The binder in this study covers a largely water-repelling patch on a capsid protein, formed by two helical stretches and the loops beside them. Leucines, alanines and a phenylalanine make up much of this surface, with positively charged side chains around it.

Target sequence: MNGMTVSLIINPAALALRKLQFSKAQKYIDTECIRRMTPFVPVAQKRWRNAGKLRDSVGNPVPGVIVYTAPFARHDYYANVRHDHPRSGNPHGQRVWFEYMKARESKAILRGAAAILGAKS

The binder is a nanobody, a single antibody domain with three variable loops, CDR1 to CDR3. Residues are numbered sequentially along each chain, not by an antibody scheme.

Starting nanobody: QVQLQESGGGLVQPGGSLRLSCAASGSTFSGNIVGWYRQAPGKQREPVAISLGADNIGYAEPVKGRFTISRDNAQNKVYLQMNSLKPEDTAVYYCWLFDISRVTESWGQGTQVTVSS

The two are predicted to dock like this:
Amino acid sequence: MNGMTVSLIINPAALALRKLQFSKAQKYIDTECIRRMTPFVPVAQKRWRNAGKLRDSVGNPVPGVIVYTAPFARHDYYANVRHDHPRSGNPHGQRVWFEYMKARESKAILRGAAAILGAKS
Amino acid sequence: QVQLQESGGGLVQPGGSLRLSCAASGSTFSGNIVGWYRQAPGKQREPVAISLGADNIGYAEPVKGRFTISRDNAQNKVYLQMNSLKPEDTAVYYCWLFDISRVTESWGQGTQVTVSS
Repeated sequence: MNGMTVSLIINPAALALRKLQFSKAQKYIDTECIRRMTPFVPVAQKRWRNAGKLRDSVGNPVPGVIVYTAPFARHDYYANVRHDHPRSGNPHGQRVWFEYMKARESKAILRGAAAILGAKS
Repeated sequence: QVQLQESGGGLVQPGGSLRLSCAASGSTFSGNIVGWYRQAPGKQREPVAISLGADNIGYAEPVKGRFTISRDNAQNKVYLQMNSLKPEDTAVYYCWLFDISRVTESWGQGTQVTVSS
């Protein structure tokens, strides 16, 4: 089984909220991470009968942790070399797509969590 | 440049109380995530209490029911009321501010709390 697990630690505040079990904030962060990663998940053309199976295999089994259960998910995560690979069905697909999303979106996710959950004066 | 200054630490007997204060300059607690961490000898720094706002507060399990975090946004201060203190609470306590806009954390210098009979 070549599935893979990702711990969703986008910044120090998110880690603190997870450690102290802020469940609403954690649910928001998990949901947003999944939503914002999805455009960057590879869609492998050589698996055309199962196109989208990697993307669709995402699960959130426990707070702050996601899994991709598709066969070869771990290989695609670490070894998929480029989004413009000739056999890619997704030109935006990335290696290490959690880290790619995190670098671009962590501020927006935290601001959203704070706004929804009342980090006001 | 953000500066956080803790006060109120000290030596206290088991069962006693202390109130820690933290004053901030260069940023505000209002609109940001605030909290207290502690680091006991030989241990990693751990979060003790985090506040997103008046109604959105979390505590580490060992301190629930004994510690209370609160804010005074008008004076730009945050507090930690520590009751029913135990020897296990002995640590350096750090004020923590996470600036949501900048996605940056700031730390105070720490204040020693020692609980000993």

All structures and binding effects here are computational estimates that only experiments could confirm. Each mutant is built on, and compared with, the best design so far, called the reference.

## S30D

What does a negative charge do in CDR1, where the binder's Ser30 rests against the target's Ser121? S30D is computed to be neutral, and the reference stays. Asp30 finds no lasting partner, and the binder's Asn73 also leaves Ser121, so these peripheral contacts seem dispensable.

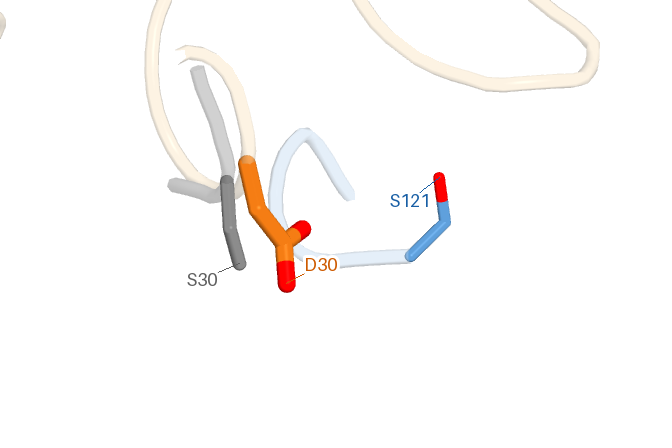
S30D near the target's Ser121, with the old side chain in gray, the new one in orange and target residues in blue. Each close-up shows one of several predicted models, with close polar atoms joined by dashes; the description keeps to bonds found in a majority of the models.

## I50V

Can the binder's Ile50, which sits in CDR2 against the target's Ala16, Leu20 and Phe22, be shortened? I50V is predicted to weaken binding sharply, leaving no reliable model of the complex. Valine is just one carbon smaller, but it may be too short to fill this oily spot.

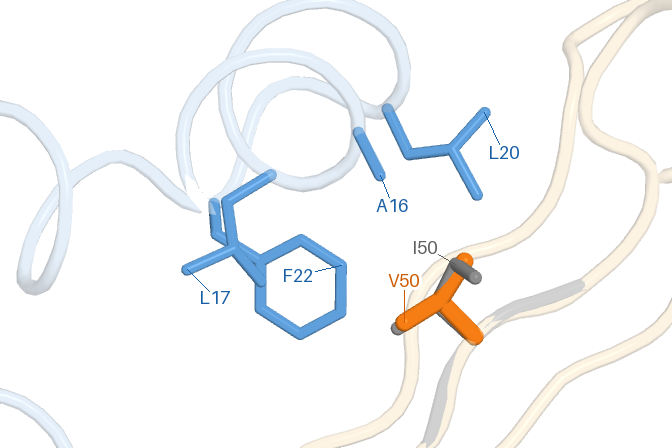
I50V overlaid on the earlier pose, with the target's Ala16, Leu17, Leu20 and Phe22.

## L52R and E105D

What happens when L52R adds a charge to CDR2 and E105D shortens an acid in CDR3? The binder's Leu52 touches the target's Leu17, Phe22, Leu117 and Ala119, while its Glu105 lies against Pro12.

The pair is computed to be strongly unfavorable, and the binder's placement becomes uncertain. Burying arginine among nonpolar groups is a plausible cause, though the effect of Asp105 cannot be separated out.

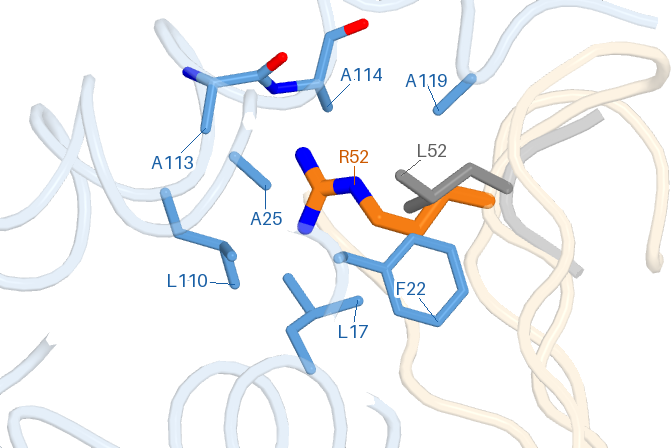
L52R overlaid on the earlier pose, with target residues including Leu17, Phe22 and Ala119.

## N32Y and L52S

How does the binder respond to N32Y with L52S? Its Asn32 in CDR1 has no regular target partner, whereas Leu52 meets the nonpolar cluster around the target's Leu17 and Phe22.

Binding is predicted to weaken greatly, with no dependable pose. Small, polar serine probably leaves that cluster poorly covered, but the bulky tyrosine could also be responsible.

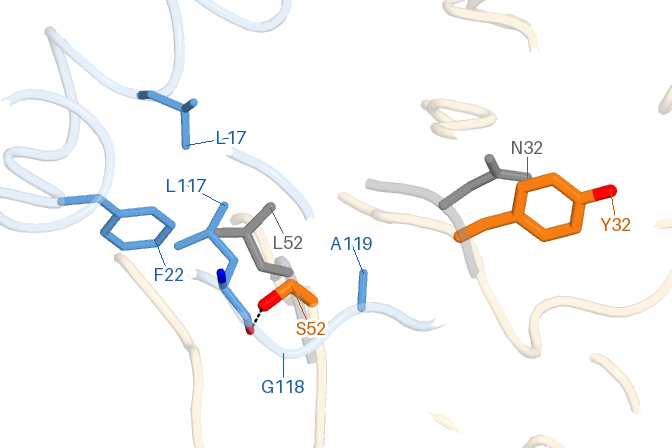
L52S and N32Y, with the target's Leu17, Phe22 and Leu117 to Ala119.

## G31D and G58E

Is there room for acids in place of two binder glycines, through G31D and G58E? Gly31 in CDR1 grazes the target's Ala119, Lys120 and Ser121, and Gly58 in CDR2 brushes Leu20 and Phe22.

This mutant is computed to be highly unfavorable and yields no trustworthy complex. Glycine fits tight spaces and unusual backbone shapes, so either replacement might crowd the interface or distort a loop.

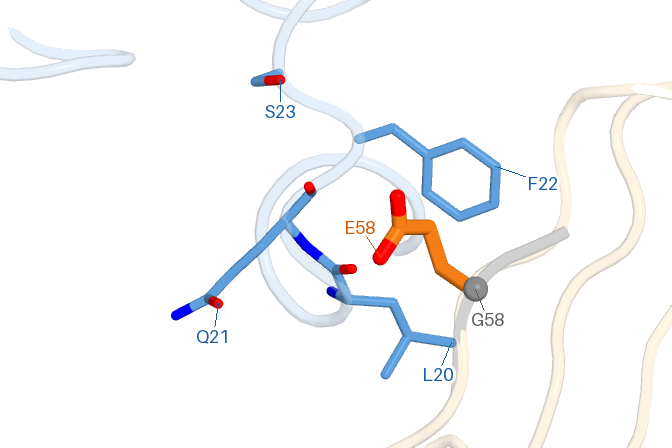
G58E overlaid on the earlier pose, with the target's Leu20, Gln21, Phe22 and Ser23.

## S101G

Does the side chain matter at the binder's Ser101, a CDR3 residue that makes a backbone hydrogen bond with the target's Lys107? S101G is predicted to weaken binding severely, and no clear pose emerges. The lost side chain does not obviously explain this, although glycine's flexibility may unsettle the loop.

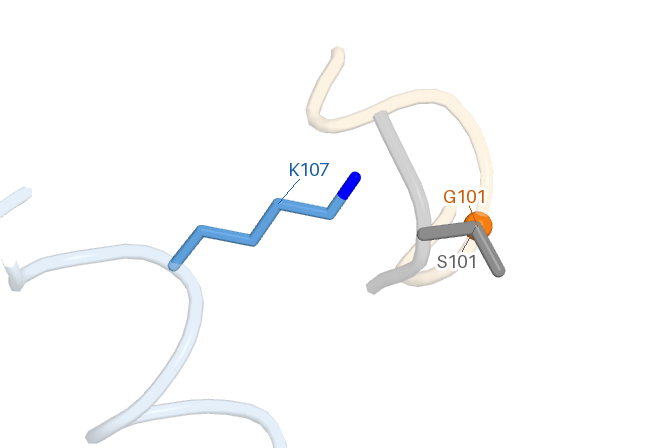
S101G overlaid on the earlier pose, beside the target's Lys107.

## F98W

What about a larger ring at the binder's Phe98, which lies in CDR3 against the target's Asn11, Pro12, Ala13 and Leu110? F98W is computed to be very unfavorable, with no convincing docked structure. Tryptophan's fused rings may be too wide for this space between the helical stretches.

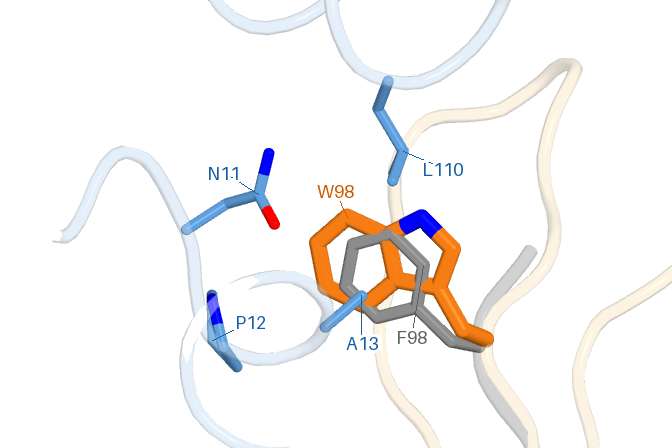
F98W overlaid on the earlier pose, with the target's Asn11, Pro12, Ala13 and Leu110.

## F98Y and S101D

What do F98Y and S101D do together? The first adds a hydroxyl to the ring facing the target's Asn11, Pro12, Ala13 and Leu110, and the second puts an acid at the position bonded to Lys107.

The pair is predicted to strengthen binding, and both mutations enter the reference. Tyr98 keeps the ring's contacts, while Asp101 retains the backbone hydrogen bond and adds a salt bridge to the target's Arg111. That charge pairing is an attractive explanation, but neither mutation is tested alone.

The surroundings shift too. The binder's Gly31 gains a backbone hydrogen bond with Arg111, its Ile33 reaches Leu110, and its Leu52 trades Phe22 for Ala114. Contacts with the target's Ser121 and Asn11, from Asn73 and Val103 respectively, disappear.

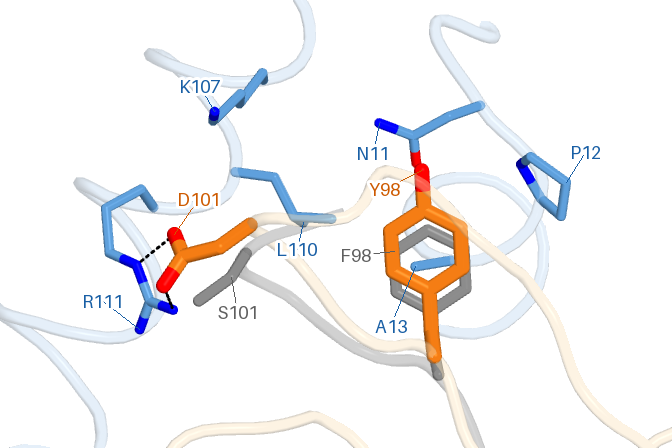
F98Y and S101D, with the target's Asn11, Pro12, Ala13, Lys107, Leu110 and Arg111.

## L52F

Would an aromatic ring suit the binder's position 52, where leucine now touches the target's Ala114 and Leu117? L52F is predicted to weaken binding substantially. Phe52 keeps those contacts and adds the target's Leu17, but the hydrogen bond between the binder's Gly31 and Arg111 is lost. The ring may be large enough to disturb how the binder sits.

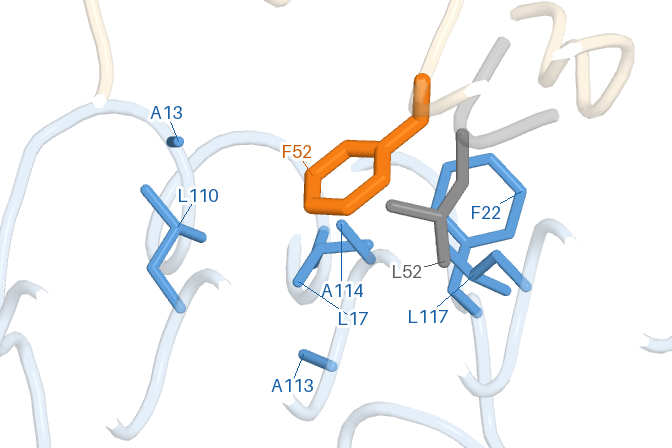
L52F among target residues including Leu17, Ala114 and Leu117.

## L52V

Would a smaller branched side chain suit the same leucine's place against the target's Ala114 and Leu117? L52V is computed to be favorable and joins the reference. Val52 keeps both partners and also meets the target's Phe22, which the binder's Asn56 stops touching. A compact, nonpolar group seems to nest best here, consistent with the poor showing of mutants carrying phenylalanine, arginine or serine.

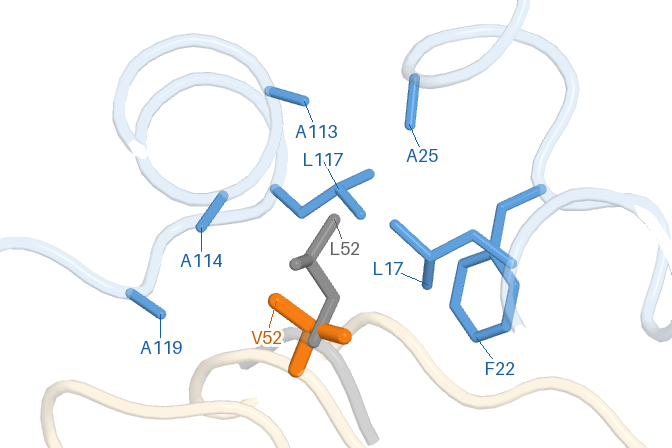
L52V among target residues including Phe22, Ala114 and Leu117.

## I57D

Can an acid replace the binder's Ile57, a CDR2 residue that only skims the target's Phe22? I57D is predicted to weaken binding drastically, and the complex cannot be modelled with confidence. So faint a contact hardly explains this; perhaps isoleucine supports the loop itself.

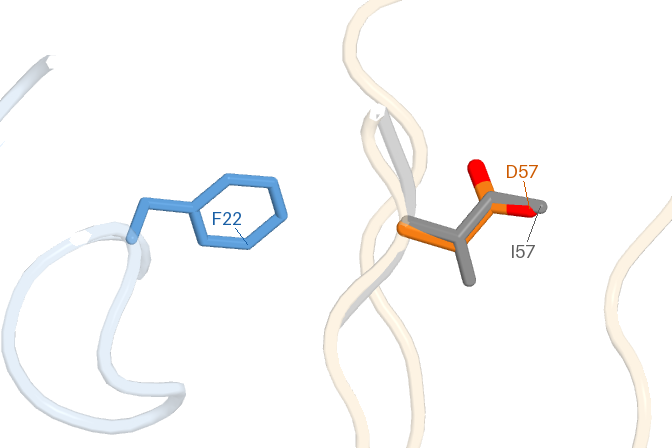
I57D overlaid on the earlier pose, near the target's Phe22.

## N56R

What does a long, positive side chain do at the binder's Asn56, which leans on the target's Leu117 and hydrogen-bonds to its backbone? N56R is computed to be unfavorable. Arg56 still touches Leu117, but the hydrogen bond is gone, suggesting that a polar link to this helix end matters.

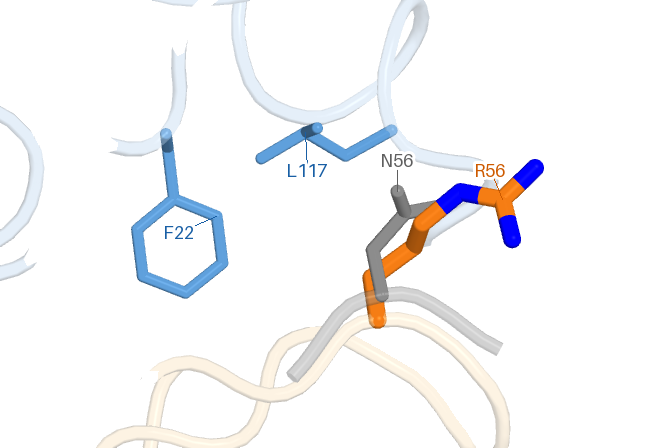
N56R beside the target's Phe22 and Leu117.

## I33L and Y98G

How does the interface take I33L with Y98G? The binder's Ile33 in CDR1 touches the target's Leu110, and its Tyr98 covers Asn11, Ala13 and Leu110.

Together they are predicted to weaken binding. Leu33 turns to the target's Leu17, and Gly98 has no stable contact. Nearby, the binder's Ile100 moves from Leu110 to Ala114, which Val52 lets go, while its Val103 reaches Leu110 and its Asp101 switches its backbone hydrogen bond from Lys107 to Arg111. This looks like repacking around the missing ring, though Leu33 may contribute.

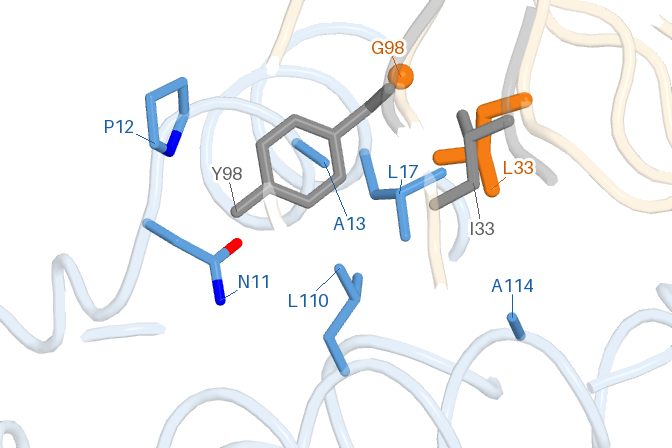
I33L and Y98G, with target residues including Asn11, Ala13, Leu17 and Leu110.

## G31F and I100T

What follows when G31F adds bulk to CDR1 and I100T makes CDR3 more polar? The binder's Gly31 lightly touches the target's Ala119 and Lys120, and its Ile100 rests on Leu110 and Arg111.

The combination is computed to be strongly unfavorable, with no credible pose. The ring might not fit, threonine might cover Leu110 poorly, or both.

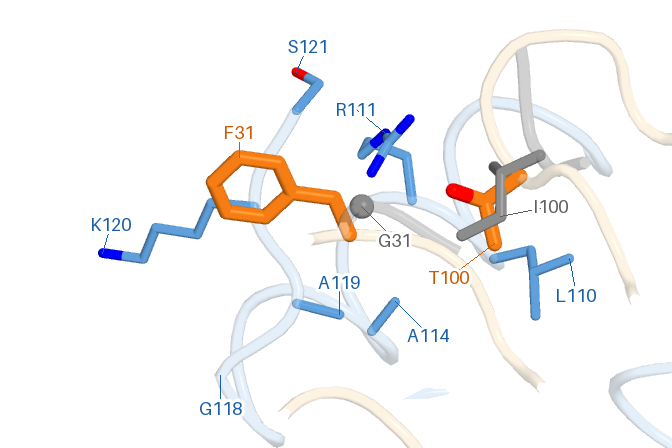
I100T and G31F overlaid on the earlier pose, with target residues including Leu110, Arg111, Ala119 and Lys120.

## I33V

Does the binder's Ile33 need its full length where it meets the target's Leu110? I33V is predicted to leave binding about the same, and the reference keeps isoleucine. Val33 touches the target's Ala13 instead, and the binder's Tyr98 picks up Pro12, an apparently even exchange.

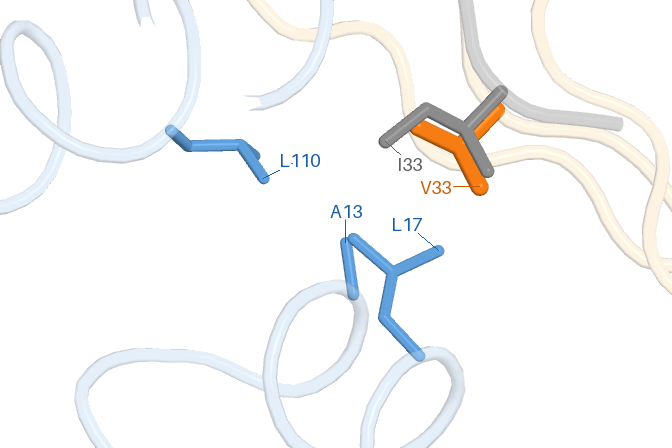
I33V with the target's Ala13, Leu17 and Leu110.

## Y98H

Can a smaller, more polar ring stand in for the binder's Tyr98 against the target's Asn11, Ala13 and Leu110? Y98H is computed to be highly unfavorable. His98 loses Asn11, the binder's Ile33 and Ile100 come off Leu110, and its Val52 leaves Ala114, although its Pro47 gains Ala16.

A six-membered ring may help organize the surrounding packing. The contacts do not explain why histidine fares worse than the double mutant with glycine here.

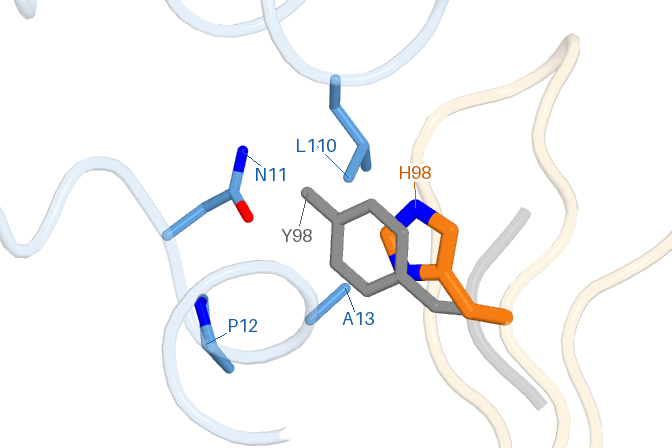
Y98H with the target's Asn11, Pro12, Ala13 and Leu110.

## N56G

What if the binder's Asn56 gives up the side chain that lies against the target's Leu117 and bonds to its backbone? N56G is computed to be neutral and is not carried forward. The backbones of the binder's Gly56 and Asp55 now hydrogen-bond to that of Leu117, and its Ala54 pairs similarly with the target's Gly118. These links probably replace the asparagine's bond, compensation not seen with arginine.

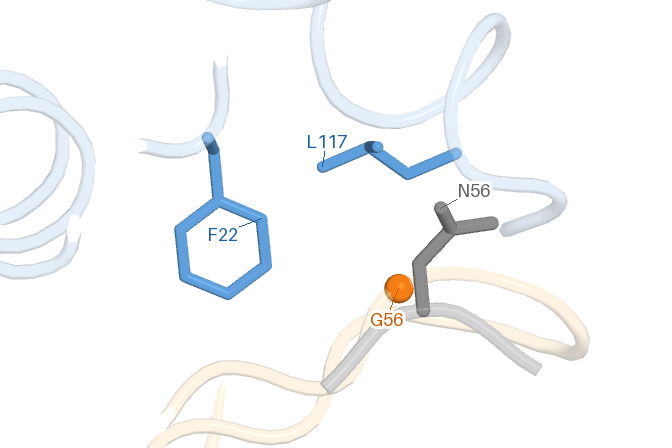
N56G beside the target's Phe22 and Leu117.

## G58Y

How does a ring fare at the binder's Gly58, which makes only glancing contact with the target's Leu20 and Phe22? G58Y is predicted to weaken binding greatly, and no settled pose is found. Considering the earlier mutant with glutamate here, there may be little room for a side chain.

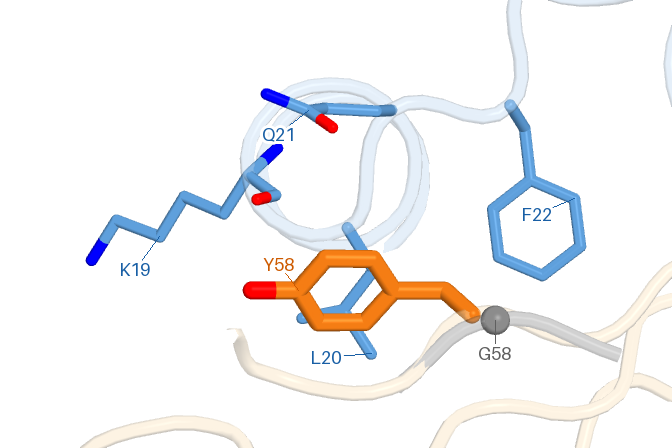
G58Y overlaid on the earlier pose, with the target's Lys19, Leu20, Gln21 and Phe22.

## I50L

Does branching matter at the binder's Ile50, set against the target's Ala16, Leu20 and Phe22? I50L is predicted to make little difference to binding, so the reference stands. Leu50 keeps those contacts and adds the target's Leu17. Given the result with valine, size seems to matter more here than branching.

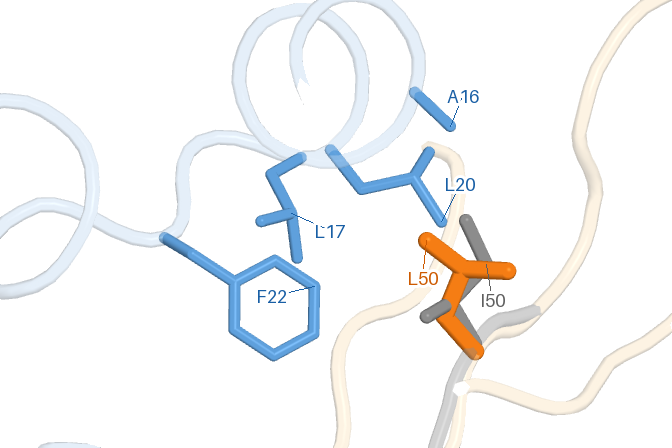
I50L with the target's Ala16, Leu17, Leu20 and Phe22.

## What this target wants

The best design carries L52V, F98Y and S101D. Its interface is modelled with confidence, and it is predicted to bind much more strongly than the starting nanobody.

Final nanobody: QVQLQESGGGLVQPGGSLRLSCAASGSTFSGNIVGWYRQAPGKQREPVAISVGADNIGYAEPVKGRFTISRDNAQNKVYLQMNSLKPEDTAVYYCWLYDIDRVTESWGQGTQVTVSS

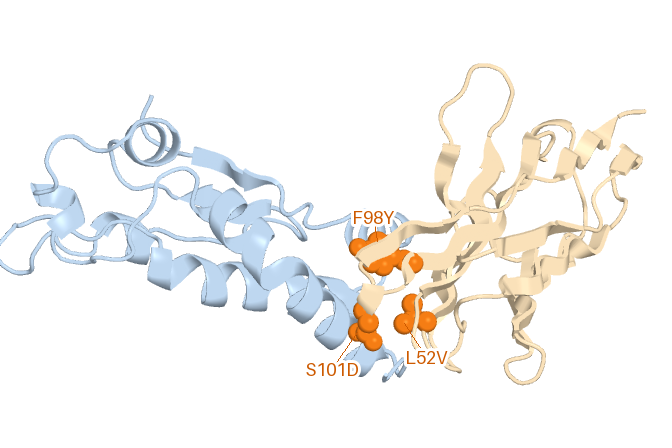
The final complex, with the target in pale blue, the binder in pale orange and the changed side chains as orange spheres.

The predictions favor closely fitted nonpolar side chains. In the binder's CDR2, that means isoleucine or leucine at 50 against the target's Ala16, Leu20 and Phe22, and valine at 52 against Phe22, Ala114 and Leu117. Position 56 does best when it preserves a hydrogen bond to the target's Leu117 backbone, as asparagine and glycine both do.

In CDR3, they favor tyrosine or phenylalanine at 98, over the target's Ala13 and Leu110, with the best design pairing tyrosine with an aspartate at 101 that reaches Arg111. The binder's Ile33 and Ile100 also cover Leu110, while its Pro47 and Trp96, never varied, rest on the other helical stretch.

The changes to avoid in the binder, by these estimates, are valine at 50, phenylalanine at 52, arginine at 56, aspartate at 57, tyrosine at 58, tryptophan or histidine at 98, and glycine at 101. Polar residues at 52 or 100 and replacements for Gly31 also look risky, though that evidence comes only from double mutants.